# Side-chain swaps in a minibinder against a nicotinamidase-related amidase

The binder covered a patch of loops, helical segments and a little strand on a nicotinamidase-related amidase from Eubacteriales. This surface mixed hydrophobic side chains with acidic ones, and the 94-residue minibinder faced it mainly with helices 2 and 3.

Target sequence: MLIKAENTAAIIVDVQEKLMPAMFNQEEVEKNVNRLVAGLKLLEVPMIVTQQYTKGIGMTIPSVIETFGDDFSYMEKTSFGVYGEAPIKEAIDGLGKKNIIVCGTETHVCVLQTCIQLKEAGYQPILVTDAAGSRHAEDRKFGIKRAIQEGVIVTTYEALLFELMGGSTCPVFRQISKIVK

Starting binder: NSSGASPATIARMARELKRILQYMLANRKKFGLSKGEIKLIKIIIKALSKGNATMKKLKRFVRNLADIWKNAKNKENVPEGRKLKALTREILSQ

Here is the predicted structure of the unmutated complex.
Amino acid sequence: MLIKAENTAAIIVDVQEKLMPAMFNQEEVEKNVNRLVAGLKLLEVPMIVTQQYTKGIGMTIPSVIETFGDDFSYMEKTSFGVYGEAPIKEAIDGLGKKNIIVCGTETHVCVLQTCIQLKEAGYQPILVTDAAGSRHAEDRKFGIKRAIQEGVIVTTYEALLFELMGGSTCPVFRQISKIVK
Amino acid sequence: NSSGASPATIARMARELKRILQYMLANRKKFGLSKGEIKLIKIIIKALSKGNATMKKLKRFVRNLADIWKNAKNKENVPEGRKLKALTREILSQ
């Protein structure tokens, strides 16, 4: 079944100041996370931002904070998978959405474990592969392969935004088209 | 809803919060603020400058700032830290 915006929420995982510079694909992930967030805002898809151990790993990166604007907020965690953190689990469950978009860092650690936890809990996780990063390319590659084995939908940020719009009659079609060019 | 604060009270809280944040931004090197913390402070200052803050927004802003002051460096005997804590308690109590 195609993914519909009305049944979808997103989790932006640990896109943090001390993690991002170490990602082998840092520039691409930063660009695509920002484009994804901008598109999801236009589509009114609810989003949760997580931060792992903020004191040691830092804030969400400035460009992502700016894309959220004064609506920015985050939930801190010390578990790797976000669903293992009770307040975050409760926030996700409270959204009442079946489809959960997942992006951020690291693909093979916090992102993957989040996807598996969501799958086990009865959600449909959707991993946005070009908005997910790891320190090493091989870790990212096998993180994605493992997610596929677990029944996680994999896609790209552009493919996902167009799927959520459904067609050129979508009210925000022109705005999202500008984002992806 | 817990918000009983008058528009005048909300405007005062917004002005006080803005002044404290401007001070933190001006002393960002002293406090060891990261680029993300600086960006968030700038966004909040811009939002407060519009003059249309609500109690909901003020609560979100002080919650987002909670770790910034907690983790700041060289904050011993800085009166603005005490003012931020008192203002945060007042805002969250509304």
């Amino acid at each position: 079944m195609l993914i519909k915006a009305e049944n979808t929420a997103a989790i932006i995982v640990d896109v943090q100041e001390k993690l991002m510079p170490a990602m082998f694909n840092q520039e691409e992930v930063e660009k695509n996370v920002n484009r994804l967030v901008a598109g999801l805002k236009l589509l009114e898809v609810p989003m949760i931002v997580t931060q792992q151990y903020t004191k040691g790993i830092g804030m969400t990166i400035p460009s992502v904070i700016e894309t959220f604007g004064d609506d920015f907020s985050y939930m801190e965690k010390t578990s790797f998978g976000v669903y293992g953190e009770a307040p975050i689990k409760e926030a996700i469950d409270g959204l009442g959405k079946k489809n959960i978009i997942v992006c951020g860092t690291e693909t093979h650690v916090c992102v993957l474990q989040t996807c598996i936890q969501l799958k086990e809990a009865g959600y449909q996780p959707i991993l946005v592969t070009d908005a997910a990063g790891s320190r090493h390319a091989e870790d990212r590659k096998f993180g994605i392969k493992r997610a596929i084995q677990e029944g996680v939908i994999v896609t790209t940020y552009e493919a996902l935004l167009f799927e959520l719009m459904g067609g050129s009659t979508c009210p925000v079609f022109r705005q999202i088209s500008k984002i992806v060019k | 809803n817990s918000s009983g604060a008058s528009p005048a009270t909300i405007a005062r809280m917004a002005r006080e919060l803005k002044r404290i944040l401007q001070y933190m931004l001006a002393n960002r090197k002293k406090f060891g603020l990261s680029k993300g913390e600086i960006k968030l402070i700038k966004i909040i200052i811009k939002a407060l400058s519009k003059g249309n803050a609500t109690m909901k927004k003020l609560k979100r802003f002080v919650r987002n700032l909670a770790d910034i002051w907690k983790n700041a460096k060289n904050k011993e005997n800085v009166p603005e830290g005490r003012k931020l804590k008192a203002l945060t308690r007042e805002i969250l109590s509304q």

All structures and binding outcomes were computed, not measured. Each variant was built on and compared with the parent, the best design up to that point.

## G81A+K85R

G81A+K85R left predicted affinity about the same, and the starting design remained the parent. Both positions lay in binder helix 4 and had no stable contact with the target before or after, which probably explains the indifference.

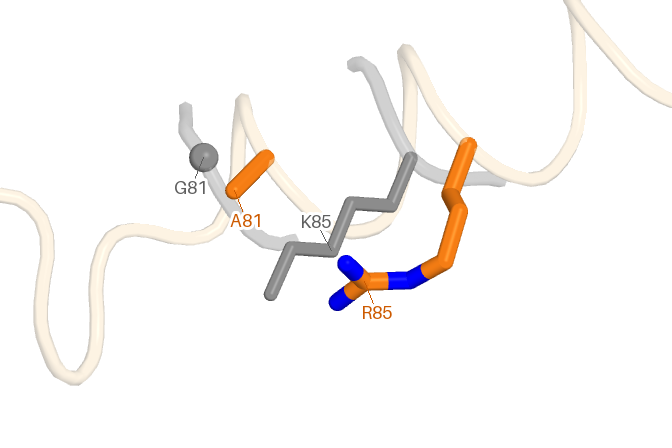
G81A+K85R, with no target residue near enough to draw; close-ups show old side chains in gray, new ones in orange and target residues in blue. In every panel, a dashed line is a polar contact in that particular model; some don't hold up in repeat predictions, and the text doesn't count them.

## K35R+D67M

K35R+D67M ranked higher and became the parent. In binder helix 3, Asp67 had hydrogen-bonded to target Tyr74 but sat near the like charge of target Glu76. Met67 packed against both, and binder Lys70 gained a salt bridge to Glu76. In helix 2, Arg35 rested on target Pro62, whereas Lys35 had made a backbone hydrogen bond to target Glu17. Relief of charge repulsion was a plausible cause, although neither swap was tested alone.

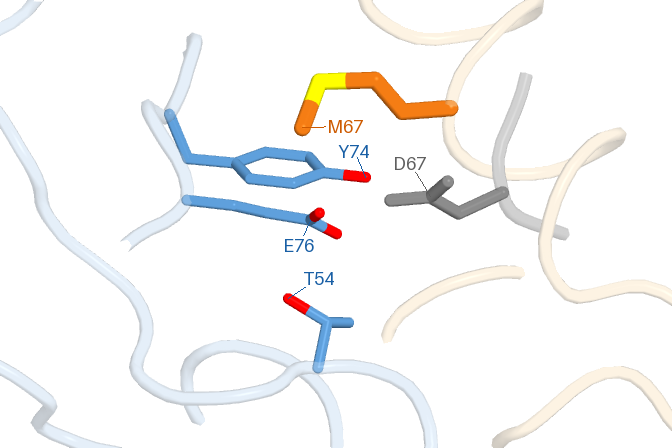
D67M beside target Thr54, Tyr74 and Glu76.

## N71H

N71H ranked about level with the parent and was not kept. In helix 3, Asn71 had leaned on target Lys55. The histidine instead touched target Thr54 and Glu76 and hydrogen-bonded to the latter, apparently an even trade.

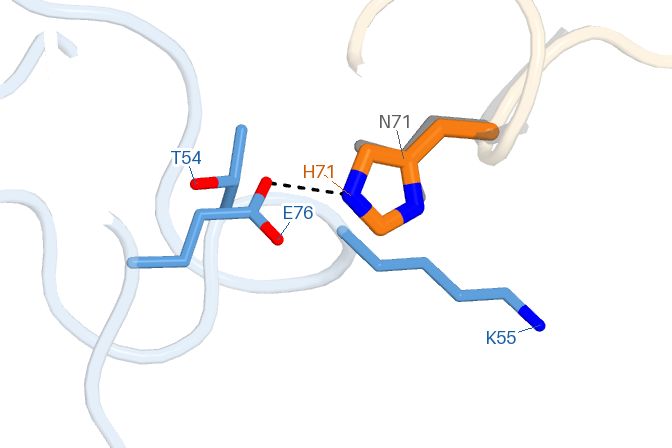
N71H with target Thr54, Lys55 and Glu76.

## L40M+I43K

With L40M+I43K, predicted affinity fell sharply, so the parent stayed. In helix 2, Leu40 had packed against target Ile65 and Phe72, and Ile43 against target Ile65, Gly69 and Asp70. The variant could not be placed reliably on the target, leaving its contacts unknown. A charged lysine may have suited this largely nonpolar packing poorly, but the methionine could also have contributed.

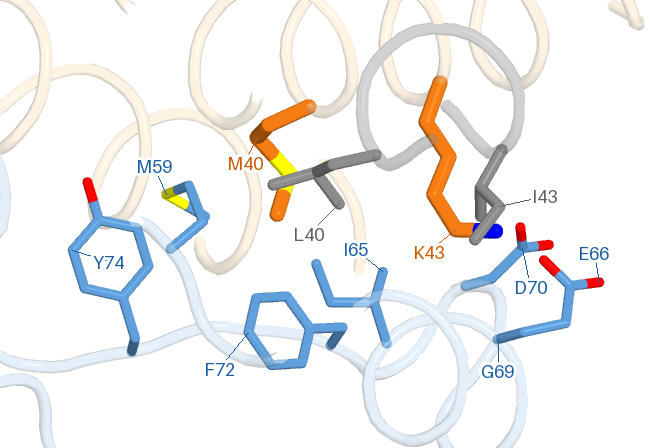
L40M+I43K among target Met59, Ile65, Gly69, Asp70 and Phe72.

## E37W+R60K

E37W+R60K was predicted to bind far worse and was dropped. In helix 2, Trp37 lay on target Met59 as the glutamate had. In helix 3, Arg60 had formed a salt bridge with target Asp71 and a hydrogen bond to the backbone of target Asp70. Lys60 lost both and bonded to the Asp71 backbone, while binder Lys57 picked up the lost interactions. Arginine's broad guanidinium group may have held this loop better, though the bulky tryptophan remained a suspect.

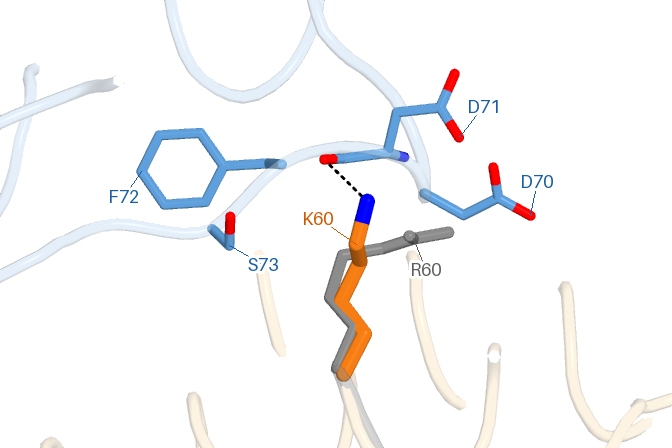
R60K against target Asp70, Asp71, Phe72 and Ser73.

## K39E+L40V

K39E+L40V, both in helix 2, ranked lower and was set aside. Binder Lys39 had formed a salt bridge with target Glu66. Glu39 still packed against target Pro62 and Ile65 but brought a negative charge close to Glu66. The shorter Val40 still reached target Ile65 and Phe72. Charge reversal was a likely cost, possibly alongside looser packing.

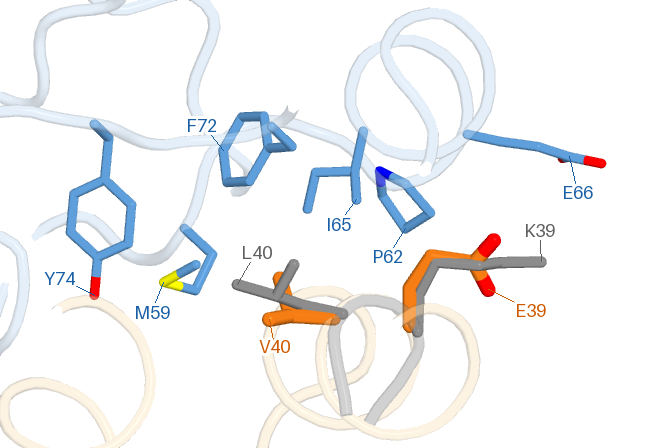
K39E+L40V near target Pro62, Ile65, Glu66 and Phe72.

## R35Q

Predicted affinity was essentially unchanged by R35Q, and the parent kept its arginine. The glutamine exchanged packing on target Pro62 for a backbone hydrogen bond to target Glu17. A positive charge therefore seemed unnecessary at this binder position.

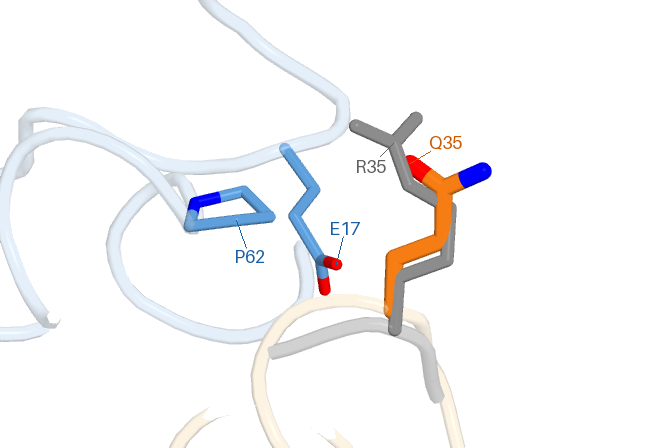
R35Q with target Glu17 and Pro62.

## R35P+L40G

R35P+L40G ranked far lower and was discarded. Binder Pro35 only grazed target Glu17 and Pro62. Gly40, lacking a side chain, lost target Phe72 and scarcely reached Ile65. The salt bridge from binder Lys70 to target Glu76 also disappeared. Lost hydrophobic packing probably mattered, and either new residue could have disturbed helix 2.

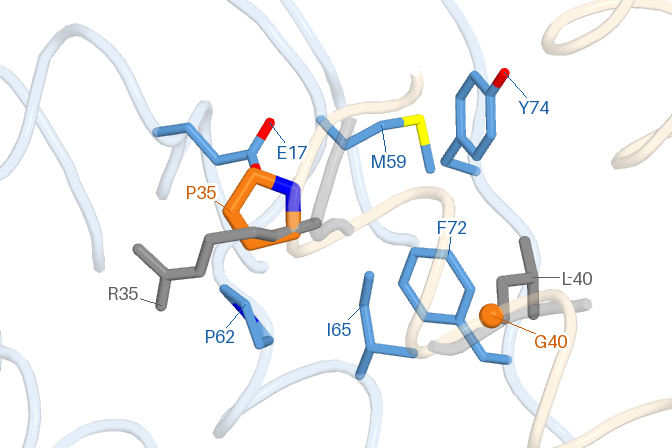
R35P+L40G facing target Glu17, Pro62, Ile65 and Phe72.

## N64T+N71E

N64T+N71E brought a large fall in predicted affinity and was not adopted. In helix 3, Asn64 had hydrogen-bonded to the backbone of target Phe72, whereas Thr64 merely brushed that stretch. Glu71 kept the contact with target Lys55, and binder Ser34 lost its hydrogen bond to target Glu17. Threonine may have been too short to replace the amide, while Glu71 added negative charge near an acidic surface.

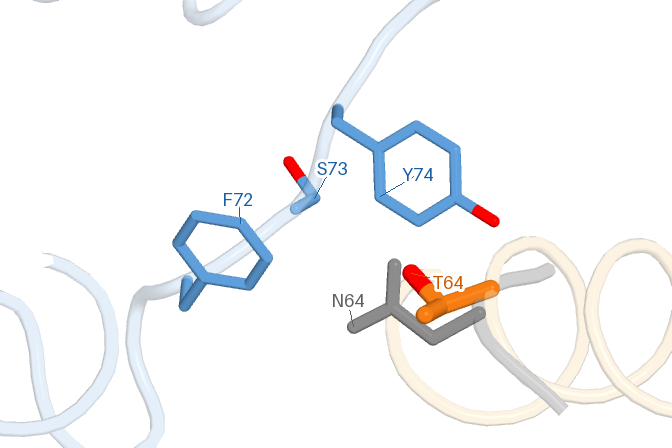
N64T alongside target Phe72, Ser73 and Tyr74.

## L40N+R60K

L40N+R60K was predicted to bind worse, leaving the parent in place. Polar Asn40 kept contact with target Phe72 but lost Ile65. Binder Lys60 again ceded the arginine's bonds with target Asp70 and Asp71 to binder Lys57, and binder Arg35 came off target Pro62. Either weaker nonpolar packing or the rearranged polar bonds could have been responsible.

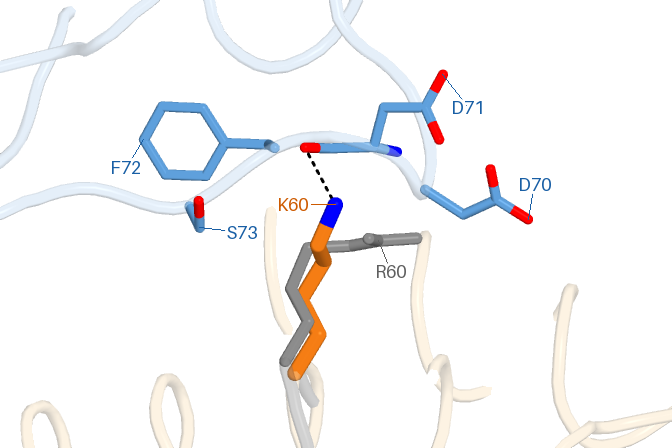
R60K beside the target segment from Asp70 to Ser73.

## R60K+I68H

R60K+I68H ranked far below the parent, which was retained. Binder Arg60 had held target Asp70 and Asp71, while Ile68, further along helix 3, had only skimmed target Tyr74. The variant's modelled position was too uncertain to read contacts from, so the cause remained unresolved.

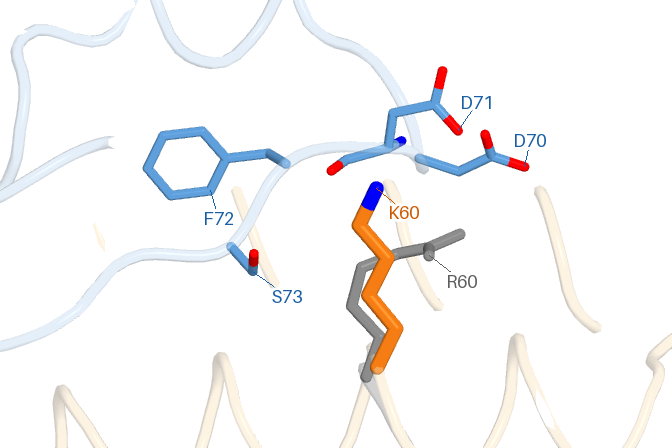
R60K with target Asp70 to Ser73, the variant overlaid on the parent's pose.

## I43Q+N64S

Predicted affinity fell steeply for I43Q+N64S, and neither swap was kept. Gln43 hydrogen-bonded to the backbones of target Ile65 and Gly69 but no longer packed against Asp70. Ser64 lost the bond to the target Phe72 backbone. Elsewhere, binder Ser34, Phe61 and Asn71 lost contacts, while binder Lys39 gained packing on target Glu66 and binder Lys50 a salt bridge to target Asp70. The new interactions apparently did not make up for the old.

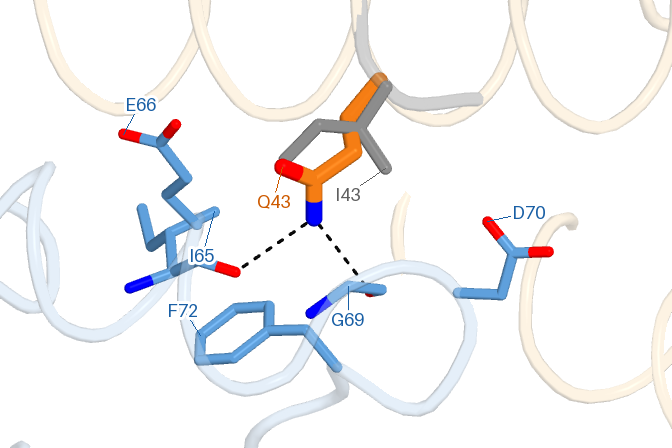
I43Q among target Ile65, Glu66, Gly69, Asp70 and Phe72.

## M67G+N71Y

Predicted affinity rose with M67G+N71Y, making it the new parent. Gly67 gave up the methionine's packing on target Tyr74 and Glu76, retaining only a faint touch on Tyr74. Tyr71 kept target Lys55 and also reached Thr54, and binder Lys39 gained packing on target Glu66. The broad aromatic ring may have outweighed the lost methionine contacts, but the two swaps were not separated.

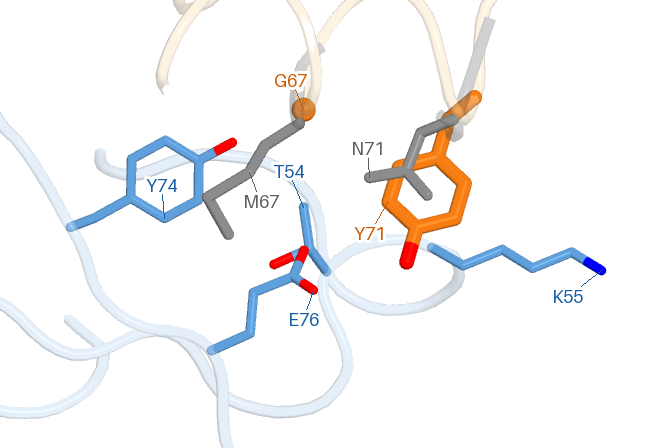
M67G+N71Y with target Thr54, Lys55, Tyr74 and Glu76.

## L40F

L40F ranked lower and was not carried forward. Like leucine, Phe40 packed against target Ile65 and Phe72. However, binder Asn64 moved its hydrogen bond from the backbone of target Phe72 to that of Tyr74. Binder Lys70 lost its salt bridge to target Glu76, and binder Lys39 its packing on target Glu66. The larger ring seemed to fit only by shifting the rest of the interface.

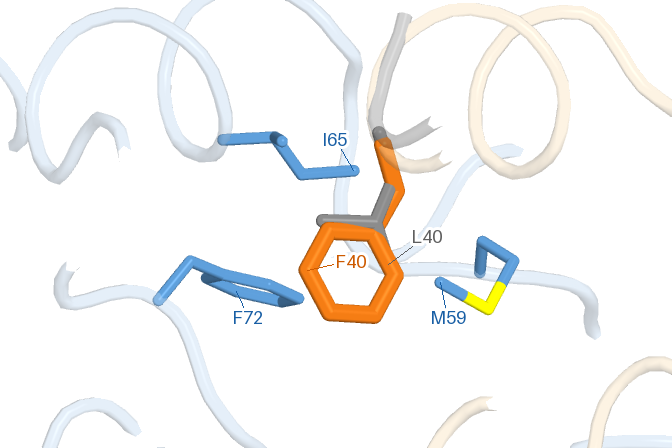
L40F against target Met59, Ile65 and Phe72.

## L65A

L65A was predicted to bind better and became the parent. Neither leucine nor alanine at this helix 3 position made lasting contact with the target, although binder Tyr71 gained packing on target Glu76. The smaller side chain may have let the helix settle differently, but direct contacts did not explain the rise.

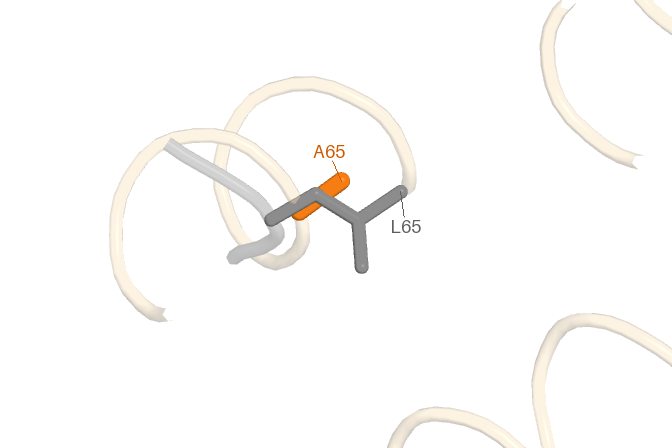
L65A, with no target residue close enough to be shown.

## The final design

The best design carried K35R+L65A+D67G+N71Y relative to the start and ranked far higher than it. Its interface was predicted with confidence and included a hydrogen bond from binder Tyr71 to target Glu76.

Final binder: NSSGASPATIARMARELKRILQYMLANRKKFGLSRGEIKLIKIIIKALSKGNATMKKLKRFVRNAAGIWKYAKNKENVPEGRKLKALTREILSQ

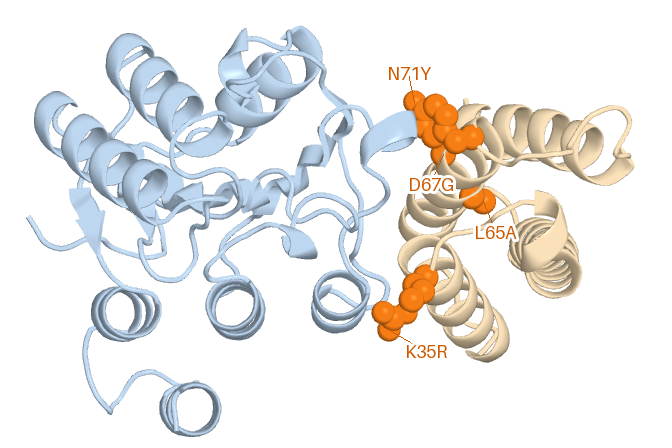
The whole final complex, with the target in pale blue, the binder in pale orange and side chains that differ from the start as orange spheres.

## What the predictions favored

On binder helix 2, the predictions favored medium-sized hydrophobic side chains: Leu40 against target Ile65 and Phe72, with Ile43 alongside. Phenylalanine at 40 ranked lower on its own, and every paired swap that replaced either residue ranked lower too.

Toward the target's acidic residues, they favored positive partners: binder Lys39 for Glu66, Lys57 for Asp70, Arg60 for Asp71 and Lys70 for Glu76. Binder Asn64 supplied an amide that reached the target Phe72 backbone. Aromatic Tyr71, together with Gly67, suited the region around target Thr54 and Lys55. These preferences rested on paired swaps or contacts alone, whereas single swaps showed that binder position 65 favored alanine over leucine and position 35 tolerated glutamine.

The predictions argued against acidic binder residues near target Glu66 or Glu76, polar residues at binder positions 40 and 43, a markedly smaller or larger side chain at 40, lysine at 60, and shorter side chains at 64.